# Side-chain substitutions in an antibody Fv against Chlamydia CPn_0497

Target, the Chlamydia UPF0235 protein CPn_0497: MDDSWILEVKVTPKAKENKIVGFDGQALKVRVTEPPEKGKANDAVISLLAKALSLPKRDVTLIAGETSRKKKFLLPNRVQDIIFSLHIDV

Starting Fv, heavy and light variable domains: VH: QVQLQQWGAGLLKPSETLSLTCAVYGGSVRNYLWSWIRQPPGKGLEWIGEIYDSVVINYNPSLKSRVTMSVDTSKNQFSLKVSSVTAADTAVYFCARVDVLRNYFDVWGKGTTVTVSS VL: QSVLTQPPSASGTPGQRVSISCSGSSSNIGRFNVWWYQQLPGTAPKLLIFNNDERPSGVPDRFSGSKSGTSASLAISGLRSEDEADYYCAARVNRVGTKVFGTGTKVTVL

In silico complex, binder last:
């Protein structure tokens, strides 16, 4: 059984670019160009995280915050070191 | 309204395995975050770990080598095992549901007292 | 190991205000939100405050929380006899989500 980990993400929709900005305390700040309309920003965040972490999209699971800018994603433990190496003090 | 009922063996000898079960009523065990917290007599609360659906998220590092959490979706239950117990594992053990978005324990079981004899 | 330190006890007379501190560090309270739980004798804990200062439905507004720097505080205004209980702060202590409770404070109503 592959252990998993919950990542908190704070999303800025309708941004200039798709980008992982860095951590702001407990949350990873992420910008996406897609609008906040139901599902579009969420799909963009999933794609961005999957690409950055070299995961299939099915391994990036939105588990809370579907309609909120603060979201929780379930990720495999094996990418934990990768995502924390993106550490940028904000 | 979700309610948690818990049970398990209350008296153990050193080196045995503690095993506790928590049944979920009025809701599903799936798609929720579940936790165990313990409280030694006269002492404070200690978080043990959490599991989402059937996937372990995190264990308390001080207990990680001895702890196993699991979910049985067919019975709508989740469970805790602590191996190689000692007197230090004597405590009241609580199961709880965690609000995933706000990260707090929103529903608690009533607790199960576990005593490890000398 | 991260430690959230609380005074072991606090007391007041009915109607008074009681404050309970929760002292941490830049790696826990300085970075992550704080929760507060009330534990009446012989019962499971109950949430009082989440996200530093938010109250869940059903918690009276005489309970309030705050956070500044690496410390948090729970205040109980208009102290009542039913407030006699143990109070615990809690926080994450790392980005992987390890949770720690404070050392606990017994509030006595005189």
């Amino acid at each position: 059984m592959d252990d998993s980990w919950i990542l908190e993400v704070k999303v800025t929709p309708k941004a200039k670019e798709n980008k992982i900005v860095g951590f702001d305390g407990q949350a990873l700040k992420v910008r996406v160009t897609e609008p906040p309309e139901k599902g579009k920003a969420n799909d963009a965040v999933i794609s961005l995280l999957a690409k950055a972490l070299s995961l299939p999209k099915r391994d990036v699971t939105l588990i809370a915050g579907e309609t909120s800018r603060k979201k929780k994603f379930l990720l495999p433990n094996r990418v934990q070191d990768i995502i924390f190496s993106l550490h940028i003090d904000v | 309204q979700v309610q948690l009922q818990q049970w398990g063996a209350g008296l153990l000898k050193p080196s045995e395995t503690l095993s506790l079960t928590c049944a979920v009523y009025g809701g599903s065990v799936r798609n929720y975050l579940w936790s165990w917290i313990r409280q030694p007599p006269g002492k404070g609360l200690e978080w043990i770990g959490e599991i989402y659906d059937s996937v372990v998220i995190n264990y308390n590092p001080s207990l990680k080598s001895r702890v196993t959490m699991s979910v049985d979706t067919s019975k709508n239950q989740f469970s805790l095992k602590v191996s190689s117990v000692t007197a230090a594992d004597t405590a009241v053990y609580f199961c709880a549901r965690v609000d995933v978005l706000r990260n707090y324990f929103d529903v608690w079981g009533k607790g199960t007292t576990v005593t490890v004899s000398s | 190991q991260s430690v959230l330190t609380q005074p072991p006890s606090a007391s007041g007379t009915p109607g008074q205000r009681v404050s309970i501190s929760c002292s941490g560090s830049s790696s826990n309270i300085g970075r992550f939100n704080v929760w507060w739980y009330q534990q009446l004798p012989g019962t499971a804990p109950k949430l009082l405050i989440f996200n530093n200062d938010e109250r869940p439905s059903g918690v009276p507004d005489r309970f309030s929380g705050s956070k500044s720097g690496t410390s948090a505080s729970l205040a109980i205004s208009g102290l009542r006899s039913e407030d006699e209980a143990d109070y615990y702060c809690a926080a994450r202590v790392n980005r992987v989500g390890t949770k720690v409770f404070g050392t606990g404070t017994k509030v006595t109503v005189l």

The site spanned target strands carrying the hydrophobic Ile6, Ile63 and Leu74 and the basic Lys70 and Lys72, together with the Gly25–Gln26 loop and a helix bearing Phe84. All structures and binding outcomes described here were computed, not measured. Residues are numbered sequentially along each chain, without an antibody numbering scheme.

## Light V96E

Light Val96, in CDR-L3, rested against target Phe84. Put simply, V96E was predicted to make the binder hold the target less tightly. The mutant could not be placed reliably, but a carboxylate was probably a poor partner for an aromatic face, where it would shed water without finding a countercharge.

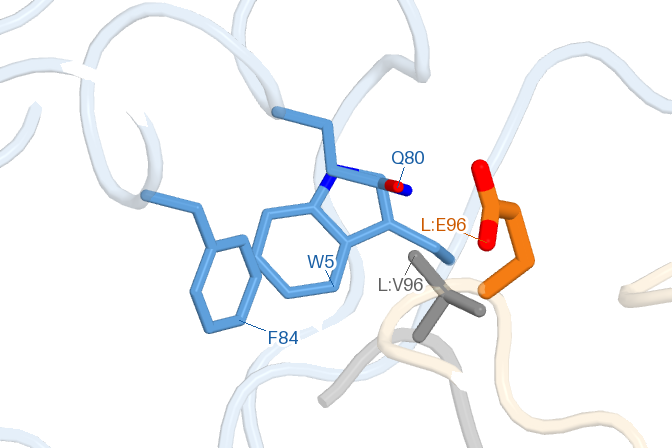
Light V96E near target Trp5, Gln80 and Phe84, with the old side chain gray, the new one orange and target residues blue. Here and below, any dashes link polar atoms that lie close in one sampled model; the text follows the consensus of the predictions, so the two can differ.

## Light F32T

Light Phe32, in CDR-L1, lay against target Gln26. On evaluation, F32T was predicted to bind more weakly than the current lead, still the starting design. Its bound arrangement was uncertain; threonine was presumably too small to cover the glutamine as the ring had.

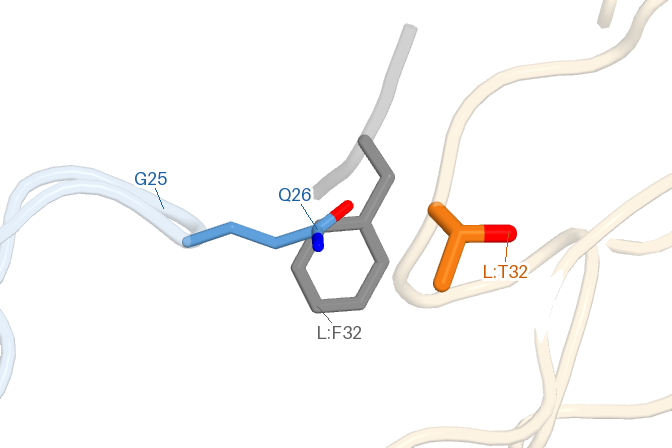
Light F32T beside target Gly25 and Gln26.

## Heavy L101P

Heavy Leu101, in CDR-H3, leaned on target Lys70. Following L101P, predicted binding was greatly reduced. No dependable model of the complex emerged. Proline lacks both leucine's reach and a backbone NH, and its ring may also have distorted the loop.

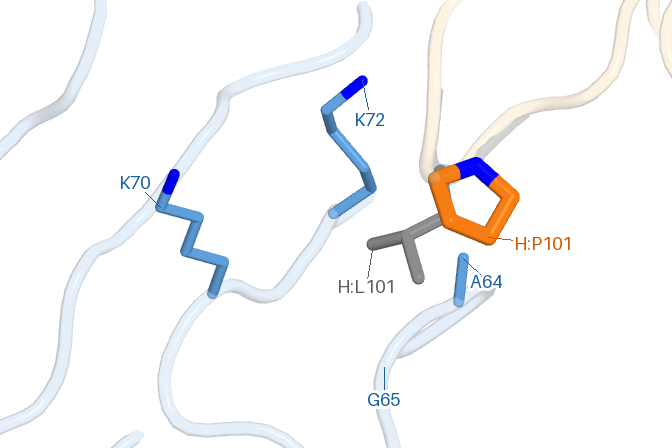
Heavy L101P laid onto the earlier design's pose, with target Ala64, Gly65, Lys70 and Lys72.

## Heavy Y52V with light R31Q/N33Q

Heavy Tyr52, in CDR-H2, covered target Ile63 and Leu74. In CDR-L1, light Arg31 grazed target Gly25 and Gln26, and light Asn33 made a backbone hydrogen bond to Gln26. The complex bearing heavy Y52V and light R31Q/N33Q was predicted to be far looser than with the current lead. Its geometry remained unresolved. Loss of the aromatic cover over a hydrophobic patch was a plausible cause, although no substitution was isolated.

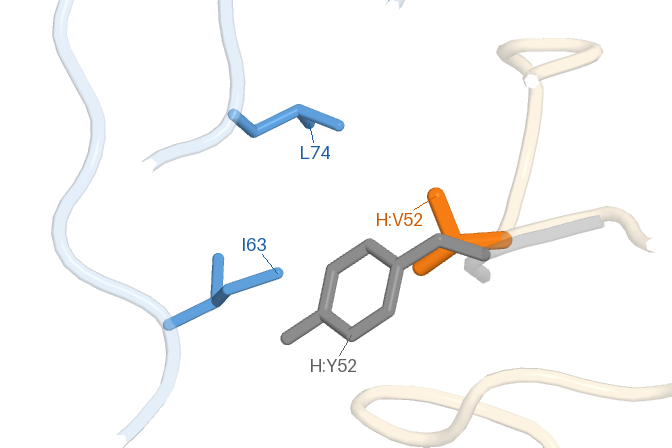
Heavy Y52V laid onto the earlier design's pose, with target Ile63 and Leu74.

## Light R31I

Light Arg31 only skimmed target Gly25 and Gln26. R31I was predicted to give a tighter binder, and this mutant became the current lead. Ile31 settled against Gly25. Glycine leaves its backbone exposed, and a compact side chain probably fitted there better than a long, flexible, charged one.

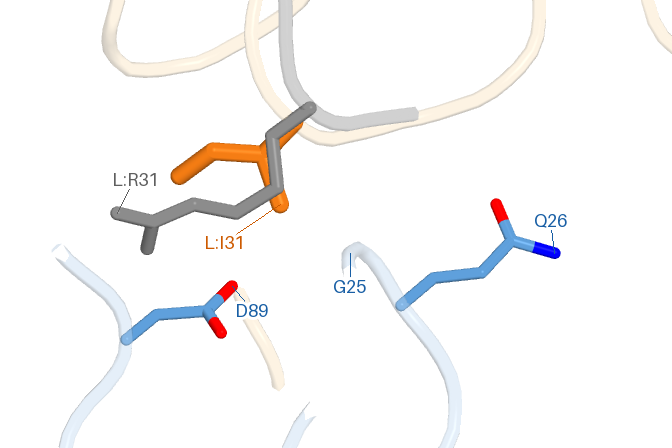
Light R31I with target Gly25, Gln26 and Asp89.

## Heavy N103D

Heavy Asn103, in CDR-H3, made marginal contact with target Lys72. In short, N103D made the modelled binder hold on much more tightly, and it was carried forward. Asp103 still only brushed Lys72, and heavy Leu101 lost a backbone hydrogen bond to that lysine, so the contacts did not explain the gain. Attraction between opposite charges, which acts beyond touching distance, was a likely contributor.

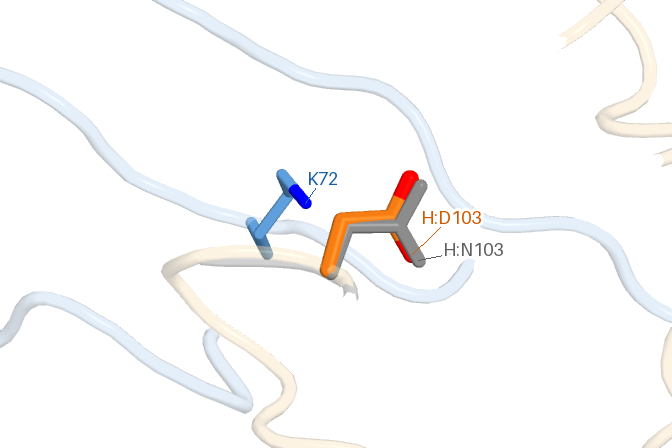
Heavy N103D beside target Lys72.

## Light R92M

Light Arg92, in CDR-L3, held its positive charge near target Lys72. When evaluated, R92M was predicted to bind about as strongly as the current lead, and it was not adopted. Met92 found no stable target contact, while heavy Asp103 formed a salt bridge with Lys72 but also approached target Glu8. The favorable and unfavorable charge effects may have cancelled.

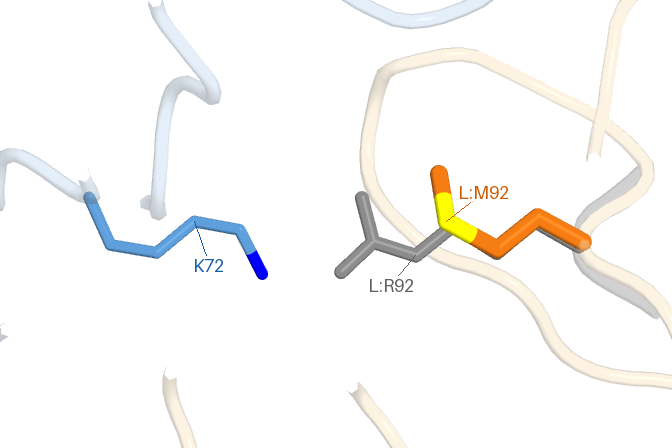
Light R92M with target Lys72.

## Heavy V55L

Heavy Val55, in CDR-H2, sat against target Ser4. After V55L, computed binding was essentially unaltered, and valine stayed. Leu55 made only glancing contact with target Asp3, Ser4 and Leu74, suggesting that this largely polar edge offered no pocket for the added bulk.

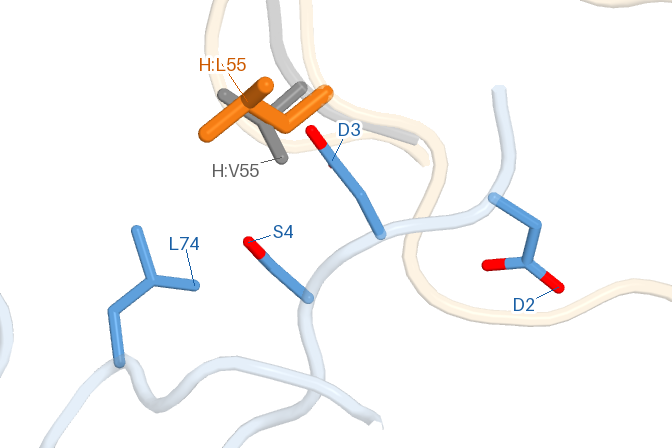
Heavy V55L among target Asp2, Asp3, Ser4 and Leu74.

## Light N51Q

Light Asn51, in CDR-L2, just reached target Lys70. The complex bearing N51Q was predicted to be about as tight as with the current lead, which was retained. Gln51 touched the lysine just as lightly, so the longer amide apparently added nothing.

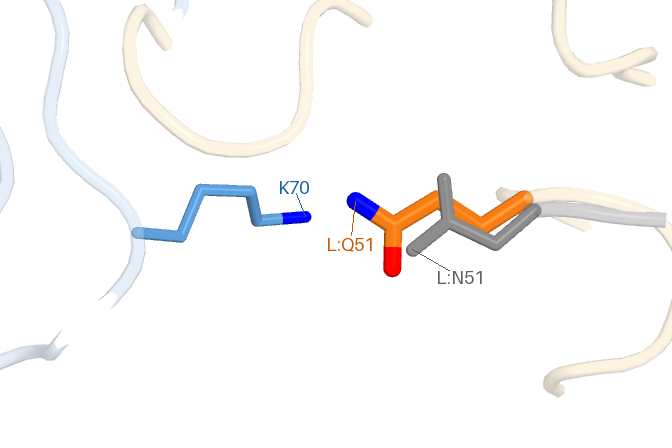
Light N51Q beside target Lys70.

## Heavy V100L

Heavy Val100, in CDR-H3, nestled against target Ile63, Ala64 and Lys72 and made a backbone hydrogen bond to the lysine. V100L left the modelled binder neither tighter nor looser and was set aside. Leu100 preserved these interactions except the packing against Lys72, while heavy Asp103 gained a salt bridge to that lysine and neared target Glu8. Either aliphatic residue seemed able to serve the hydrophobic patch.

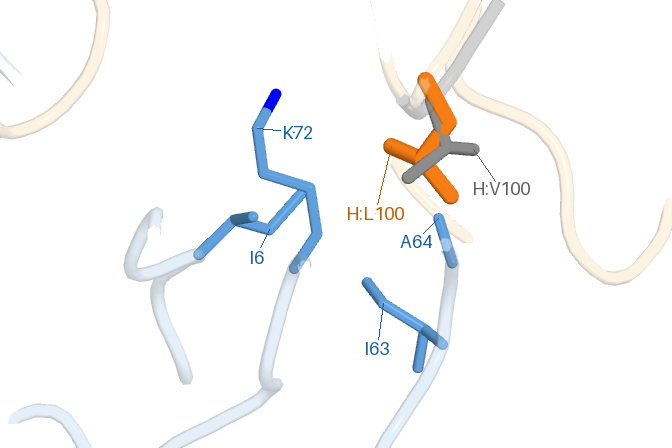
Heavy V100L with target Ile6, Ile63, Ala64 and Lys72.

## Light V96L

Light Val96 still adjoined target Phe84. Put simply, the V96L binder was expected to stick much as before, and the current lead stood. Leu96 kept that contact and extended to target Gln80. The helix evidently accepted a larger nonpolar group without rewarding it.

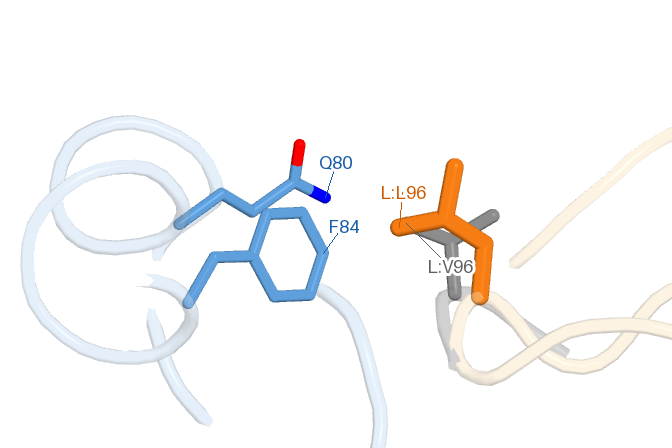
Light V96L against target Gln80 and Phe84.

## Heavy Y32S/I57M with light R92M

Heavy Tyr32, in CDR-H1, had no persistent target contact; heavy Ile57, in CDR-H2, lay on target Ser4 and Ile6; and light Arg92 remained near target Lys72. Evaluated together, heavy Y32S/I57M and light R92M gave stronger predicted binding, and all three entered the current lead.

Ser32 likewise lacked a steady partner, Met57 grazed target Asp3, and Met92 met target Gln26. Heavy Val55 exchanged its packing on Ser4 for a backbone-to-backbone hydrogen bond, and heavy Val56 came to rest on target Ser4 and Trp5. This reseating of CDR-H2 may have helped, as may the removal of a positive charge near Lys72. No single substitution could be credited, and R92M alone had been neutral.

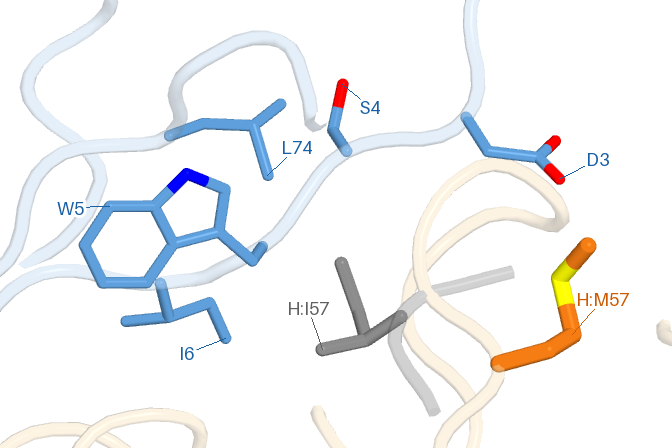
Heavy I57M with target Asp3, Ser4, Trp5, Ile6 and Leu74.

## Light R95Y

Light Arg95, in CDR-L3, lay against target Phe23 and Phe84, hydrogen-bonded to the Gly25 backbone and formed a salt bridge with Asp89. Following R95Y, predicted binding was about the same, and arginine was kept. Tyr95 retained the phenylalanine contacts and the hydrogen bond; new packing against target Gln26 perhaps offset the lost salt bridge.

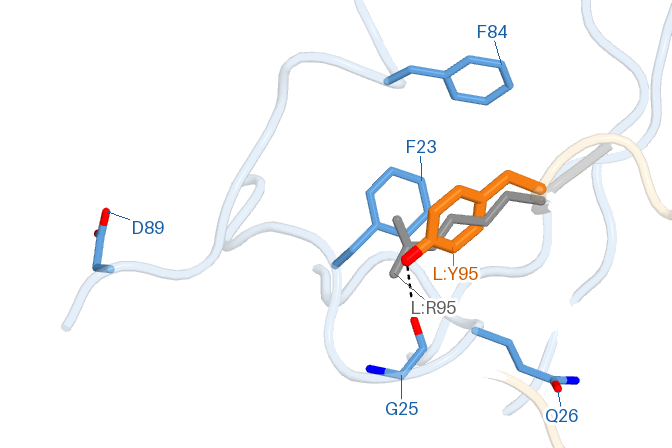
Light R95Y among target Phe23, Gly25, Gln26, Phe84 and Asp89.

## Heavy V100L in a different background

In the current lead, heavy Val100 still engaged target Ile63, Ala64 and Lys72. The complex bearing V100L was again predicted to be no tighter or looser, so valine remained. Leu100 gave up packing on Lys72 but kept the backbone hydrogen bond to it and the contacts with Ile63 and Ala64, which probably mattered more.

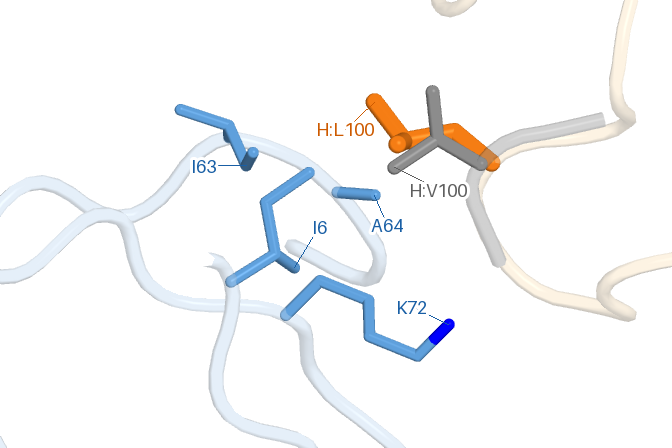
Heavy V100L beside target Ile6, Ile63, Ala64 and Lys72.

## Light V96T

Light Val96 now touched target Trp5, Gln80 and Phe84. V96T was expected to make the binder neither tighter nor looser and was not taken up. Thr96 held only Phe84. With leucine and threonine both tolerated, the earlier penalty for glutamate most plausibly arose from its charge.

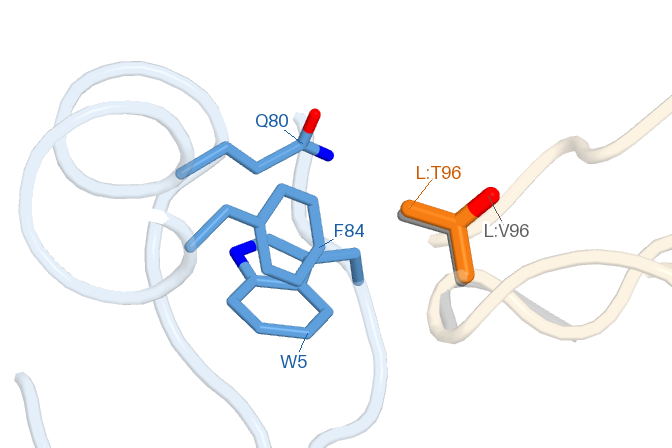
Light V96T with target Trp5, Gln80 and Phe84.

## Heavy M57K

Heavy Met57 scarcely reached target Asp3. In brief, M57K left the binder's predicted hold much as before, and methionine stayed. Lys57 made no lasting target contact despite the nearby carboxylate, perhaps because both charges were well served by water.

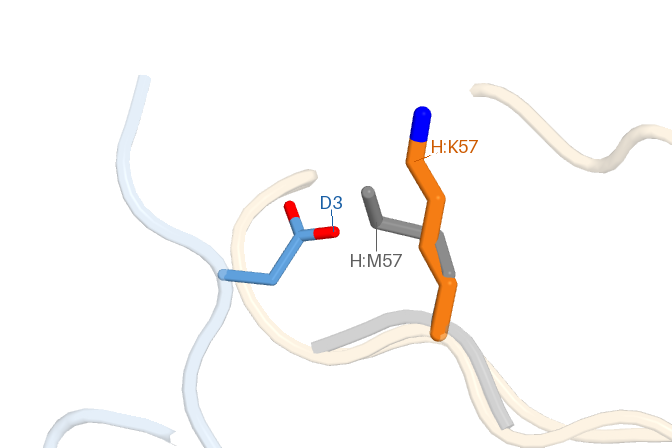
Heavy M57K near target Asp3.

## Light I31T

Light Ile31 rested on target Gly25. On evaluation, I31T was predicted to bind about as strongly as the current lead, which was left unchanged. Thr31 made the same contact, suggesting that a compact, β-branched shape counted for more than hydrophobicity.

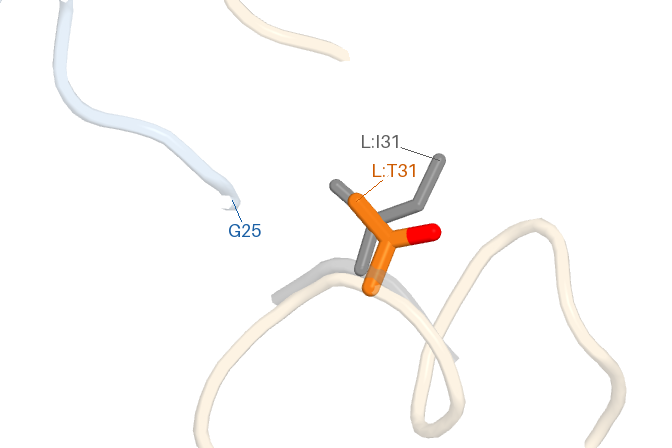
Light I31T against target Gly25.

## The resulting Fv and the target's preferences

The best design overall combined heavy Y32S/I57M/N103D with light R31I/R92M. Its interface was modelled with confidence, and it was predicted to bind far more tightly than the starting Fv.

Final sequence: VH: QVQLQQWGAGLLKPSETLSLTCAVYGGSVRNSLWSWIRQPPGKGLEWIGEIYDSVVMNYNPSLKSRVTMSVDTSKNQFSLKVSSVTAADTAVYFCARVDVLRDYFDVWGKGTTVTVSS VL: QSVLTQPPSASGTPGQRVSISCSGSSSNIGIFNVWWYQQLPGTAPKLLIFNNDERPSGVPDRFSGSKSGTSASLAISGLRSEDEADYYCAAMVNRVGTKVFGTGTKVTVL

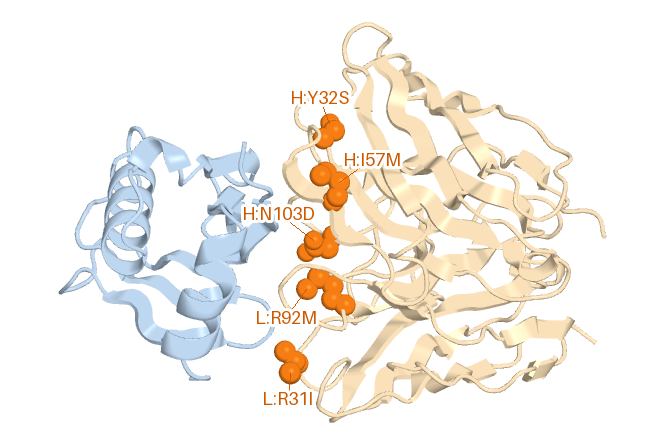
The whole final complex, with the target pale blue, the binder pale orange and side chains that differ from the start as orange spheres.

On the heavy chain, the predictions favored nonpolar cover for the target's strands: an aromatic Tyr52 over Ile63 and Leu74 (though it was never varied alone), valine or leucine at 100 against Ile63 and Ala64, and Leu101 along Ala64, Gly65, Lys70 and Lys71. Backbone hydrogen bonds tied heavy residues 55, 100 and 101 to target Ser4, Lys72 and Lys70, respectively. Aspartate at heavy 103 gave the largest predicted gain from a single substitution, and in the final model it formed a salt bridge with target Lys72 despite the nearby Glu8.

On the light chain, the predictions favored a compact branched residue at 31 against target Gly25 and an aromatic ring at 32 against Gln26, which light Asn33 and Met92 also engaged. Arginine or tyrosine served at light 95 beside target Phe23 and Phe84, with an uncharged residue at light 96. The models argued against proline at heavy 101, arginine at light 31, threonine at light 32, glutamate at light 96, and the combination of heavy Y52V with light R31Q/N33Q. Merely lengthening a side chain at heavy 55 or 100, or at light 51 or 96, brought no predicted benefit.